# Interface substitutions in a minibinder against choline kinase

The target is choline kinase from Mesangiospermae, possibly a single domain of it.

Target sequence: MIDEENSSITFIDYEFASHNHIAYDLAYHFCEMEADYHSDNPHVIHYSKYPGLEERQRFIYIYLSSDGKKPSNIEVEQLVNVAEKYTLACHLFYGLWGLLWNAIRTADFDCKEYARQRLEQYWSKKITLLDSSSIISQNGICQ

Starting binder sequence: MPLSDEELSSESFDELALLFAAEFAERIERSGLPEEEKKRRARRALKAIASKNAQFVENSRDEGEEEFAEFLRRVRRRAAQ

The predicted pose of the binder on its target:
């Protein structure tokens, strides 16, 4: 039962999942938990609803267990970290989606504000990832 | 001439994608196309960007990220089983 006013958001879910890396699919899932598209303000991103580390670890453990093999703690930790790098791509994609759909202007969804929030997440995450890479480089070369 | 895959995977990919989105939006607004055609074109554009976007993340990693890339390939093999 799909609300036609939100069919663009449902389409994003389908398009996003197609031919993606597993880590990208996981990042997408976690980023979608920040949204409540059926609320009174469907464009608002609830940053605090991004799942915490323990919840992401549990989800990824279950995900990796679906093939009948139990993953090691190291495998779970690695996929958690990799998925976090792919949240950058998710935020950029959602921002770009909002910019394009704002230009089409066919629904009462505030695509412009949605895009602003997602691009803000993108730039904030990009800075965090660059800082982590810089720290690793400094330690590897001697500060 | 369209940008090469190498240029789209460079450190400037996000800037190029945002510029593309702005130019695409202006073209779509001016196009006079039916809403369904505008959506179809926007979906195709986003699908192409999503493909390059994933490549951008992988290609923007430094040499210290090689273990990360190999881990991704291993996880994909497990998921495909």

All structures here are computer models, and every effect on binding is predicted from them rather than measured.

## Contacts near target L96 and L100

The first variant carries L18H and E29W, both in binder helix 1. Binder L18 rests against target L96 and L119, while binder E29 only grazes target A103. The predicted verdict is strongly detrimental, and the starting design stays. The variant cannot be placed on the target with confidence. A polar histidine probably suits the two leucines poorly, although the bulky tryptophan may also contribute.

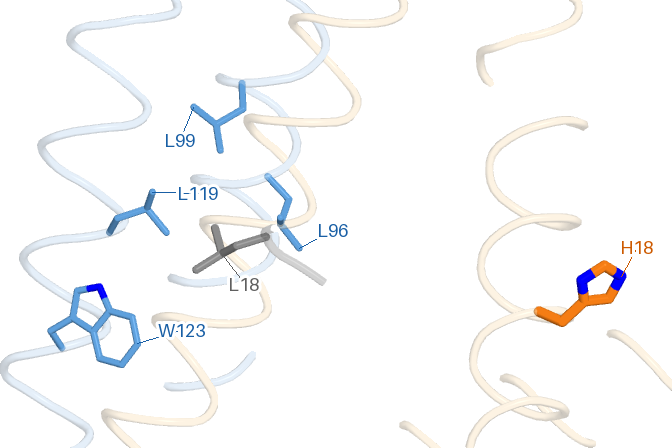
L18H laid onto the earlier pose near target L96, L99, L119 and W123, with the old side chain gray, the new one orange and target residues blue. These views use one predicted model apiece and draw its polar contacts as dashes; a bond that most other predictions lack is treated as absent in the text.

Next come A45L in helix 2, where the alanine just reaches target L100, and F68K in helix 3, where the ring lies on target V82 and K85. The pair makes predicted binding weaker and is set aside. Binder L45 now sits against target L100, but the lysine finds no stable partner, the binder shifts, and its V75 leaves target I22. The lost aromatic packing may outweigh what the leucine adds.

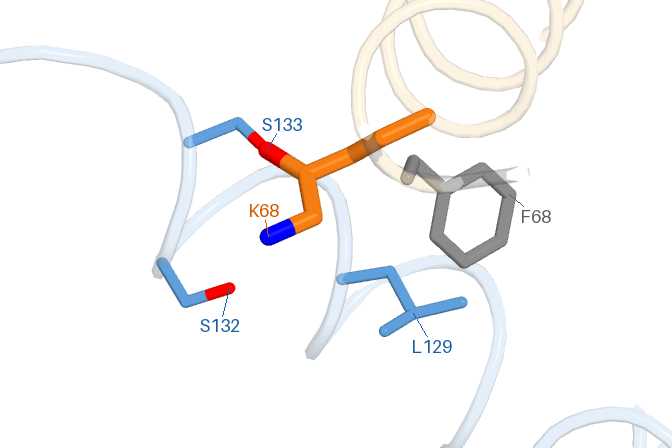
F68K near target L129, S132 and S133, with the old binder laid onto the new pose.

## Helices 2 and 3 along target Y86 and F93

V57K and A79I replace a helix 2 valine that touches target Y86 and a helix 3 alanine that touches target I22. This variant is dropped, as it is predicted to bind far worse than the starting design. No reliable binding mode emerges. Placing a charge where a nonpolar side chain covered the tyrosine is a plausible cause, though crowding by the isoleucine is not excluded.

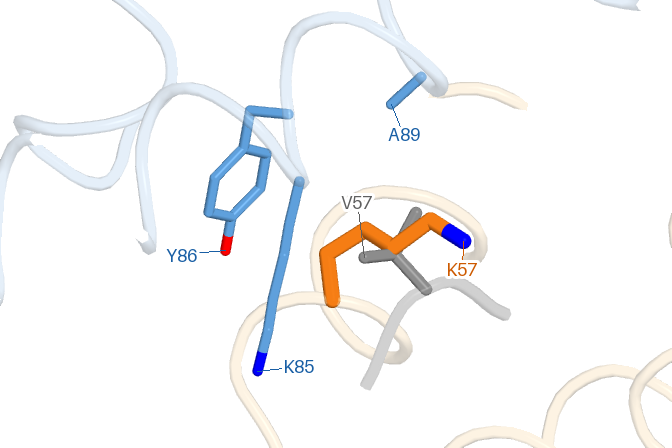
V57K beside target K85, Y86 and A89.

V57S alters the same contact with target Y86, this time with F71L, whose original ring in helix 3 lies among target E75, Q78, L79 and V82. It would seem that the pair leaves predicted affinity much lower. The model settles on no clear arrangement. Both substitutions shrink a nonpolar side chain, which probably removes useful packing from two helices at once.

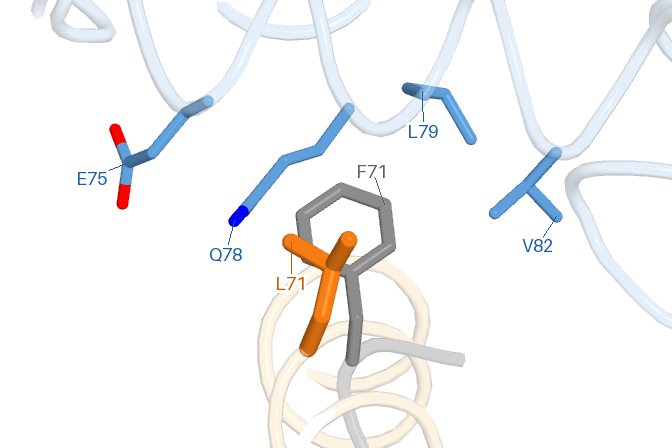
F71L laid onto the earlier pose among target E75, Q78, L79 and V82.

L46K is combined with F68M. Binder L46, in helix 2, is surrounded by target F93, L96, W97, L100 and W101, and binder F68 covers target V82 and K85. The computed verdict is strongly detrimental, with no dependable pose. Burying a lysine among aromatic rings and leucines is the likelier problem, since methionine remains nonpolar, but the two effects are not separated.

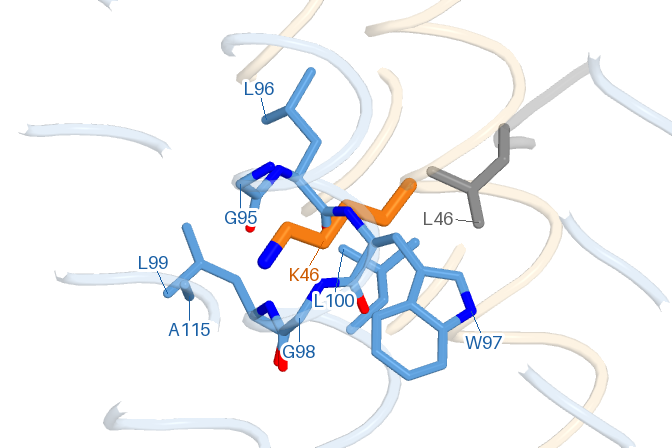
L46K laid onto the earlier pose near target L96, W97, L99 and L100.

N53Q lengthens a helix 2 asparagine that touches target A89 and hydrogen-bonds to its backbone, while F68R replaces the ring on target V82 and K85. Together they make modelled binding much weaker. The binder's position becomes uncertain. An extra methylene could carry the amide past its backbone partner, and arginine, like lysine earlier, puts a charge at a site of aromatic packing.

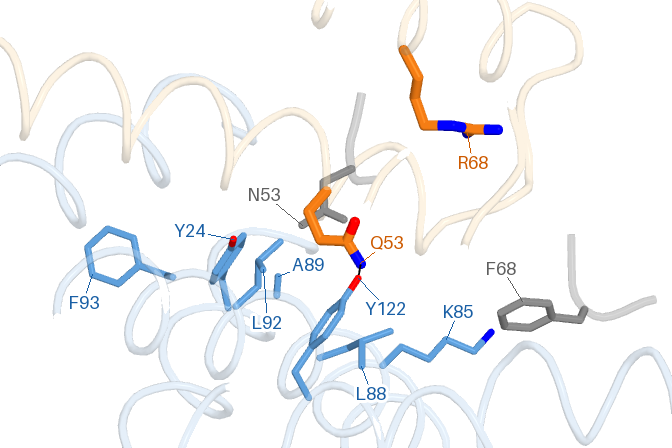
N53Q and F68R with target residues including Y24, K85, A89 and L92.

In the K47Y and E65W variant, aromatic rings replace a helix 2 lysine that brushes target E15 and a helix 3 glutamate that forms a salt bridge with target K85. It is expected to bind far worse and is discarded. No convincing complex results. Losing the charge pair, or having to accommodate two large rings, could be responsible.

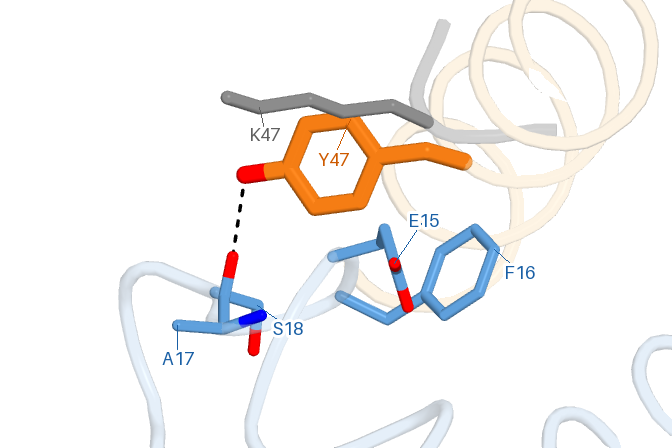
K47Y beside target E15, F16, A17 and S18.

A50L enlarges the helix 2 alanine facing target F93, and E65Q neutralizes the partner of target K85. These substitutions appear to leave predicted affinity lower. Binder L50 still meets only target F93, binder Q65 holds no lasting contact, and binder E58 loses its hydrogen bond to target H21. The variant seems to give up two polar interactions without gaining a new partner.

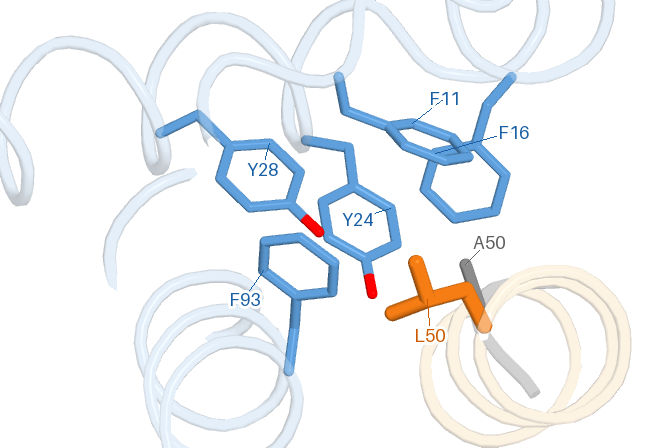
A50L among target F11, F16, Y24, Y28 and F93.

E65Q appears again with V57E, altering the salt bridge to target K85 and the contact with target Y86, respectively. The prediction rates this combination strongly detrimental, and no pose is trustworthy. Because E65Q allowed a defined complex alongside A50L, suspicion falls on the new glutamate. Lysine, serine and glutamate at binder position 57 all accompany large losses, suggesting a preference for a nonpolar side chain.

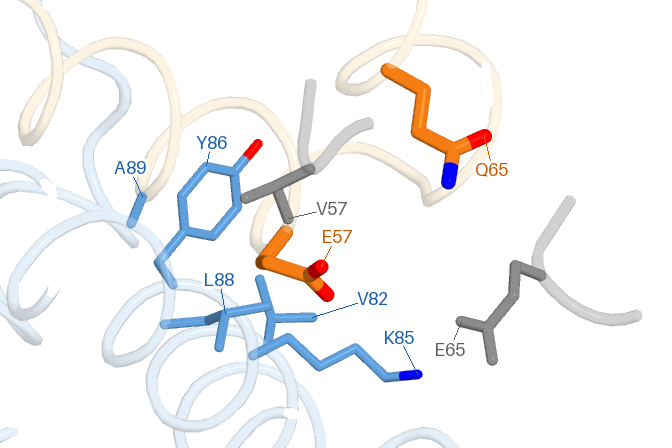
V57E and E65Q laid onto the earlier pose near target V82, K85, Y86, L88 and A89.

## The surface around target W101 and A103

A42K and R43E change neighbors in helix 2. The alanine lies against target L100 and W101, and the arginine against target F11 and W101. The substitutions make predicted binding much weaker. The complex is left poorly defined. A lysine is probably costly on this hydrophobic surface, and glutamate offers the tryptophan less packing than arginine while reversing the charge.

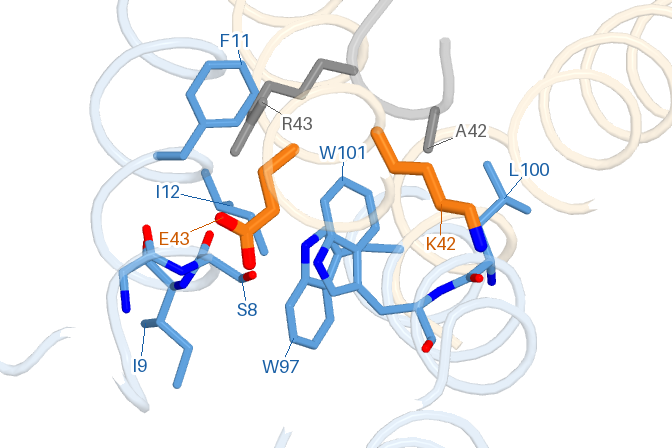
R43E and A42K laid onto the earlier pose near target F11, W97, L100 and W101.

A25L enlarges a helix 1 alanine in light contact with target L99 and A103, while R74V replaces a helix 3 arginine hydrogen-bonded to target Q78. This variant is predicted to bind far worse, so the starting sequence remains the best design so far. Its placement is unresolved. The leucine may not fit the gap, and a valine side chain cannot supply the hydrogen bond.

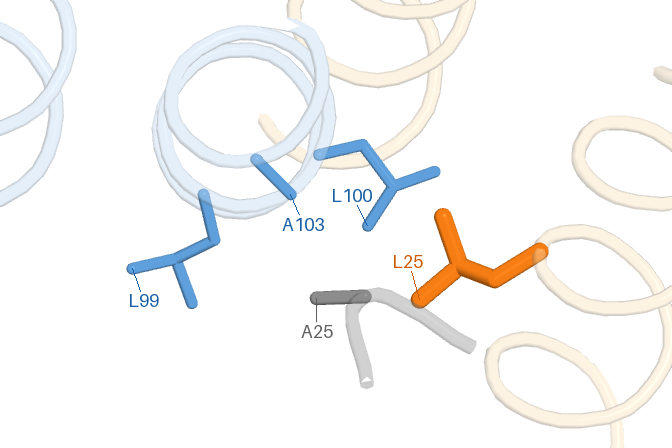
A25L laid onto the earlier pose beside target L99, L100 and A103.

## Helix 2 and the rim of the interface

A54R and V57F lie one turn apart in helix 2, where the alanine contacts target Y24 and the valine target Y86. It would seem that they leave predicted affinity higher, and both are carried forward in the best design so far. Binder F57 spans target Y86, L88 and A89, and binder R54 leans on target H19. Elsewhere, binder A21 gains target L99 as binder L46 loses target L96. Broader nonpolar coverage at position 57 would fit the earlier losses with polar residues there, although neither substitution is tested alone.

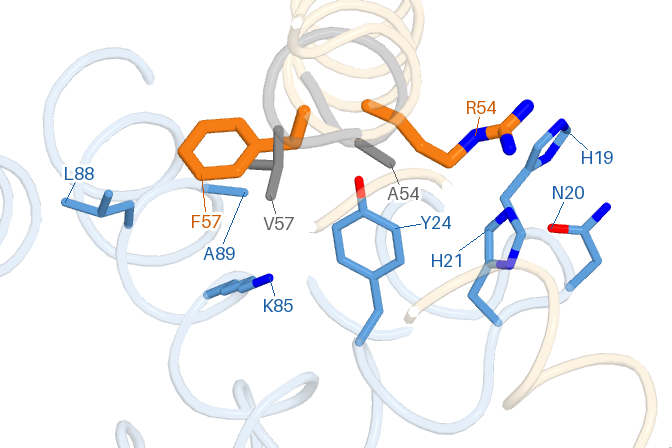
V57F and A54R with target residues including H19, Y24, L88 and A89.

On this background, S51Y in helix 2 and R61S in the following loop change two residues with no persistent target contact. The computed verdict is detrimental, and neither is retained. Neither new side chain engages the target, but the binder moves. Its I49 gains target L96, its A50 loses target F16, and its E58 trades a hydrogen bond with target H21 for packing against target Y86. These contacts do not clearly explain the loss.

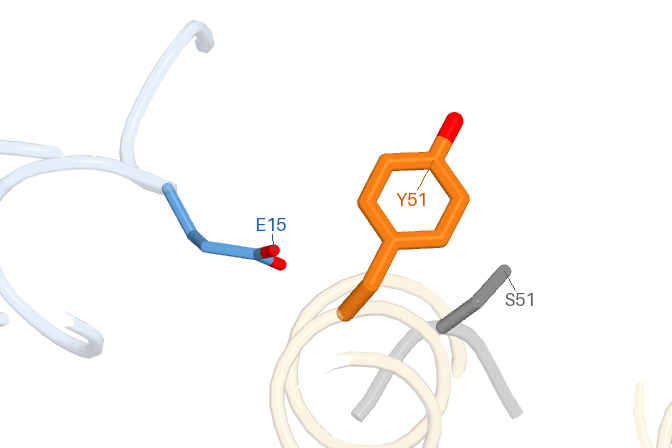
S51Y near target E15.

K47Y returns with F71W. In the best design so far, binder K47 lies on target F16 and binder F71 on target L79. The pair makes modelled binding much weaker. In a shifted pose, the tyrosine only skims target E15 and the tryptophan has no stable partner. Binder E58 loses its hold on target H21, though binder L18 gains target L92. The larger rings seem unable to reproduce the packing they replace.

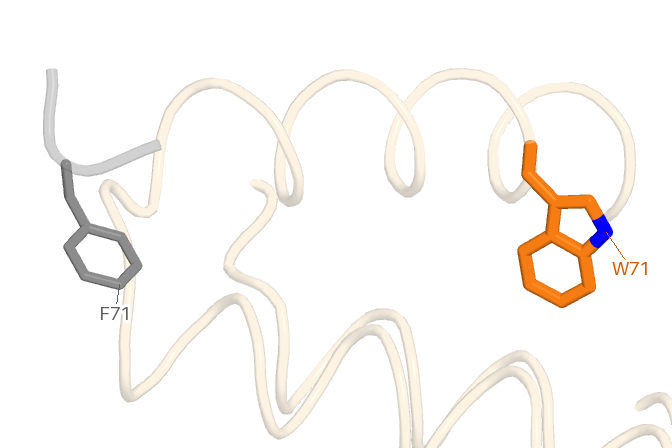
F71W with the old binder laid onto the new pose and no target residue close enough to draw.

E6D shortens a helix 1 residue that has no regular target partner, and R43M replaces the arginine lying against target W101. The variant is predicted to bind worse and is dropped. Methionine keeps the tryptophan contact, while binder I49 gains target L96 and binder R54 gains target F16, so the contacts leave the result unexplained. A preference for positive charge beside the ring would fit both R43M and R43E, but neither is isolated.

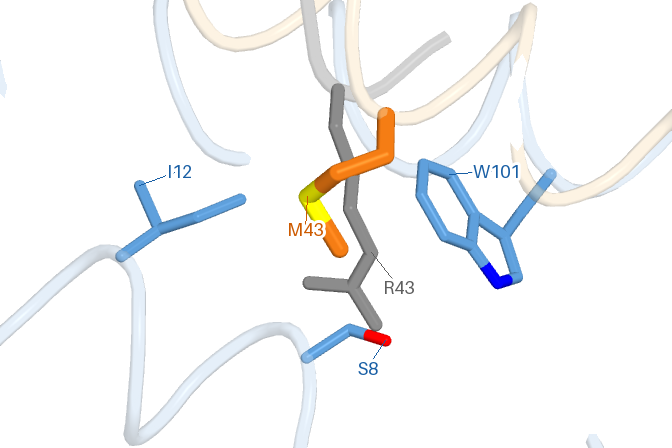
R43M near target S8, I12 and W101.

## The binding face of helix 2

A42I and E58L sit toward opposite ends of helix 2. Binder A42 touches target W101, while binder E58 both packs against and hydrogen-bonds to target H21. They appear to leave predicted affinity much higher, and this variant becomes the best design so far. Binder I42 reaches target L100, W101 and I104, and binder L58 settles among target N20, H21, Y24 and Y86.

The pose adjusts, bringing binder E35 onto target I104 and binder I49 onto target F93 and L96, while binder A50 leaves target F16. Nonpolar packing at both ends probably more than repays the lost hydrogen bond, though the share of each substitution is unknown. The contrast with A42K suggests that added bulk at position 42 needs to be hydrophobic.

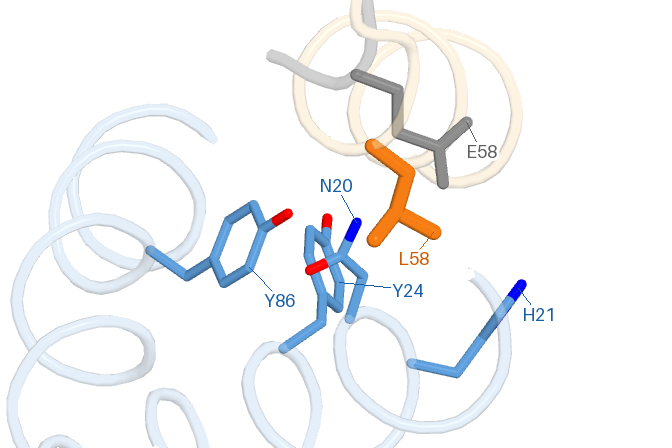
E58L among target N20, H21, Y24 and Y86.

E29L is then paired with I49V. Binder E29, in helix 1, now touches target A103 and forms a salt bridge with target R105, and binder I49 contacts target F93, L96 and L100. The predicted verdict is detrimental, and both are rejected. The leucine touches both former partners without the charge pairing, and the valine keeps only target L96. As the pose moves, binder A25 gains target A103, but binder R54 loses its backbone hydrogen bond with target Y24 and its salt bridge to target D25. Thinner packing and lost charge pairs probably both contribute.

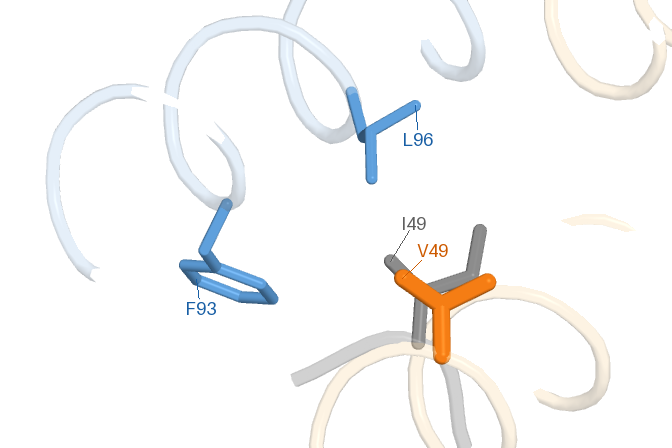
I49V beside target F93 and L96, with the old binder laid onto the new pose.

## The interface as a whole

The best design overall carries A42I, A54R, V57F and E58L. It is predicted to bind far better than the starting design, with a confidently modelled interface.

Final binder sequence: MPLSDEELSSESFDELALLFAAEFAERIERSGLPEEEKKRRIRRALKAIASKNRQFFLNSRDEGEEEFAEFLRRVRRRAAQ

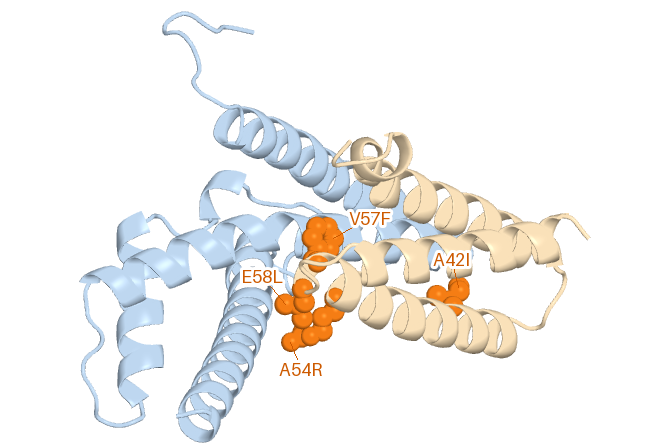
The final complex, with the target pale blue, the binder pale orange and the side chains that differ from the start as orange spheres.

The predictions favor a continuous hydrophobic stripe along binder helix 2. Isoleucine at 42 covers target L100, W101 and I104. Binder L46, I49 and a small A50 meet the patch around target F93, while an aromatic ring at binder position 57 and leucine at 58 share target Y86. Helix 1 extends this surface, with binder F13, L18 and F24 lying along target L92, L96 and L100.

Polar residues are favored where they have specific partners: binder D14 with target Y122 and K126, binder E29 with target R105, binder N53 with target Y24 and the A89 backbone, and binder R54 with target H21 and D25. Arginine is also the preferred residue among those tried at binder position 43. Helix 3 has no steady contacts in the final model, yet every variant that alters it fares worse, always alongside a substitution elsewhere.

Since all substitutions come in pairs, preferences at single positions remain inferences. With that limit, the predictions argue against charged or polar residues at binder positions 18, 42, 46 and 57, against shortening I49 or removing salt bridges, and against adding large aromatic rings at peripheral binder positions such as 29, 47, 51 and 65.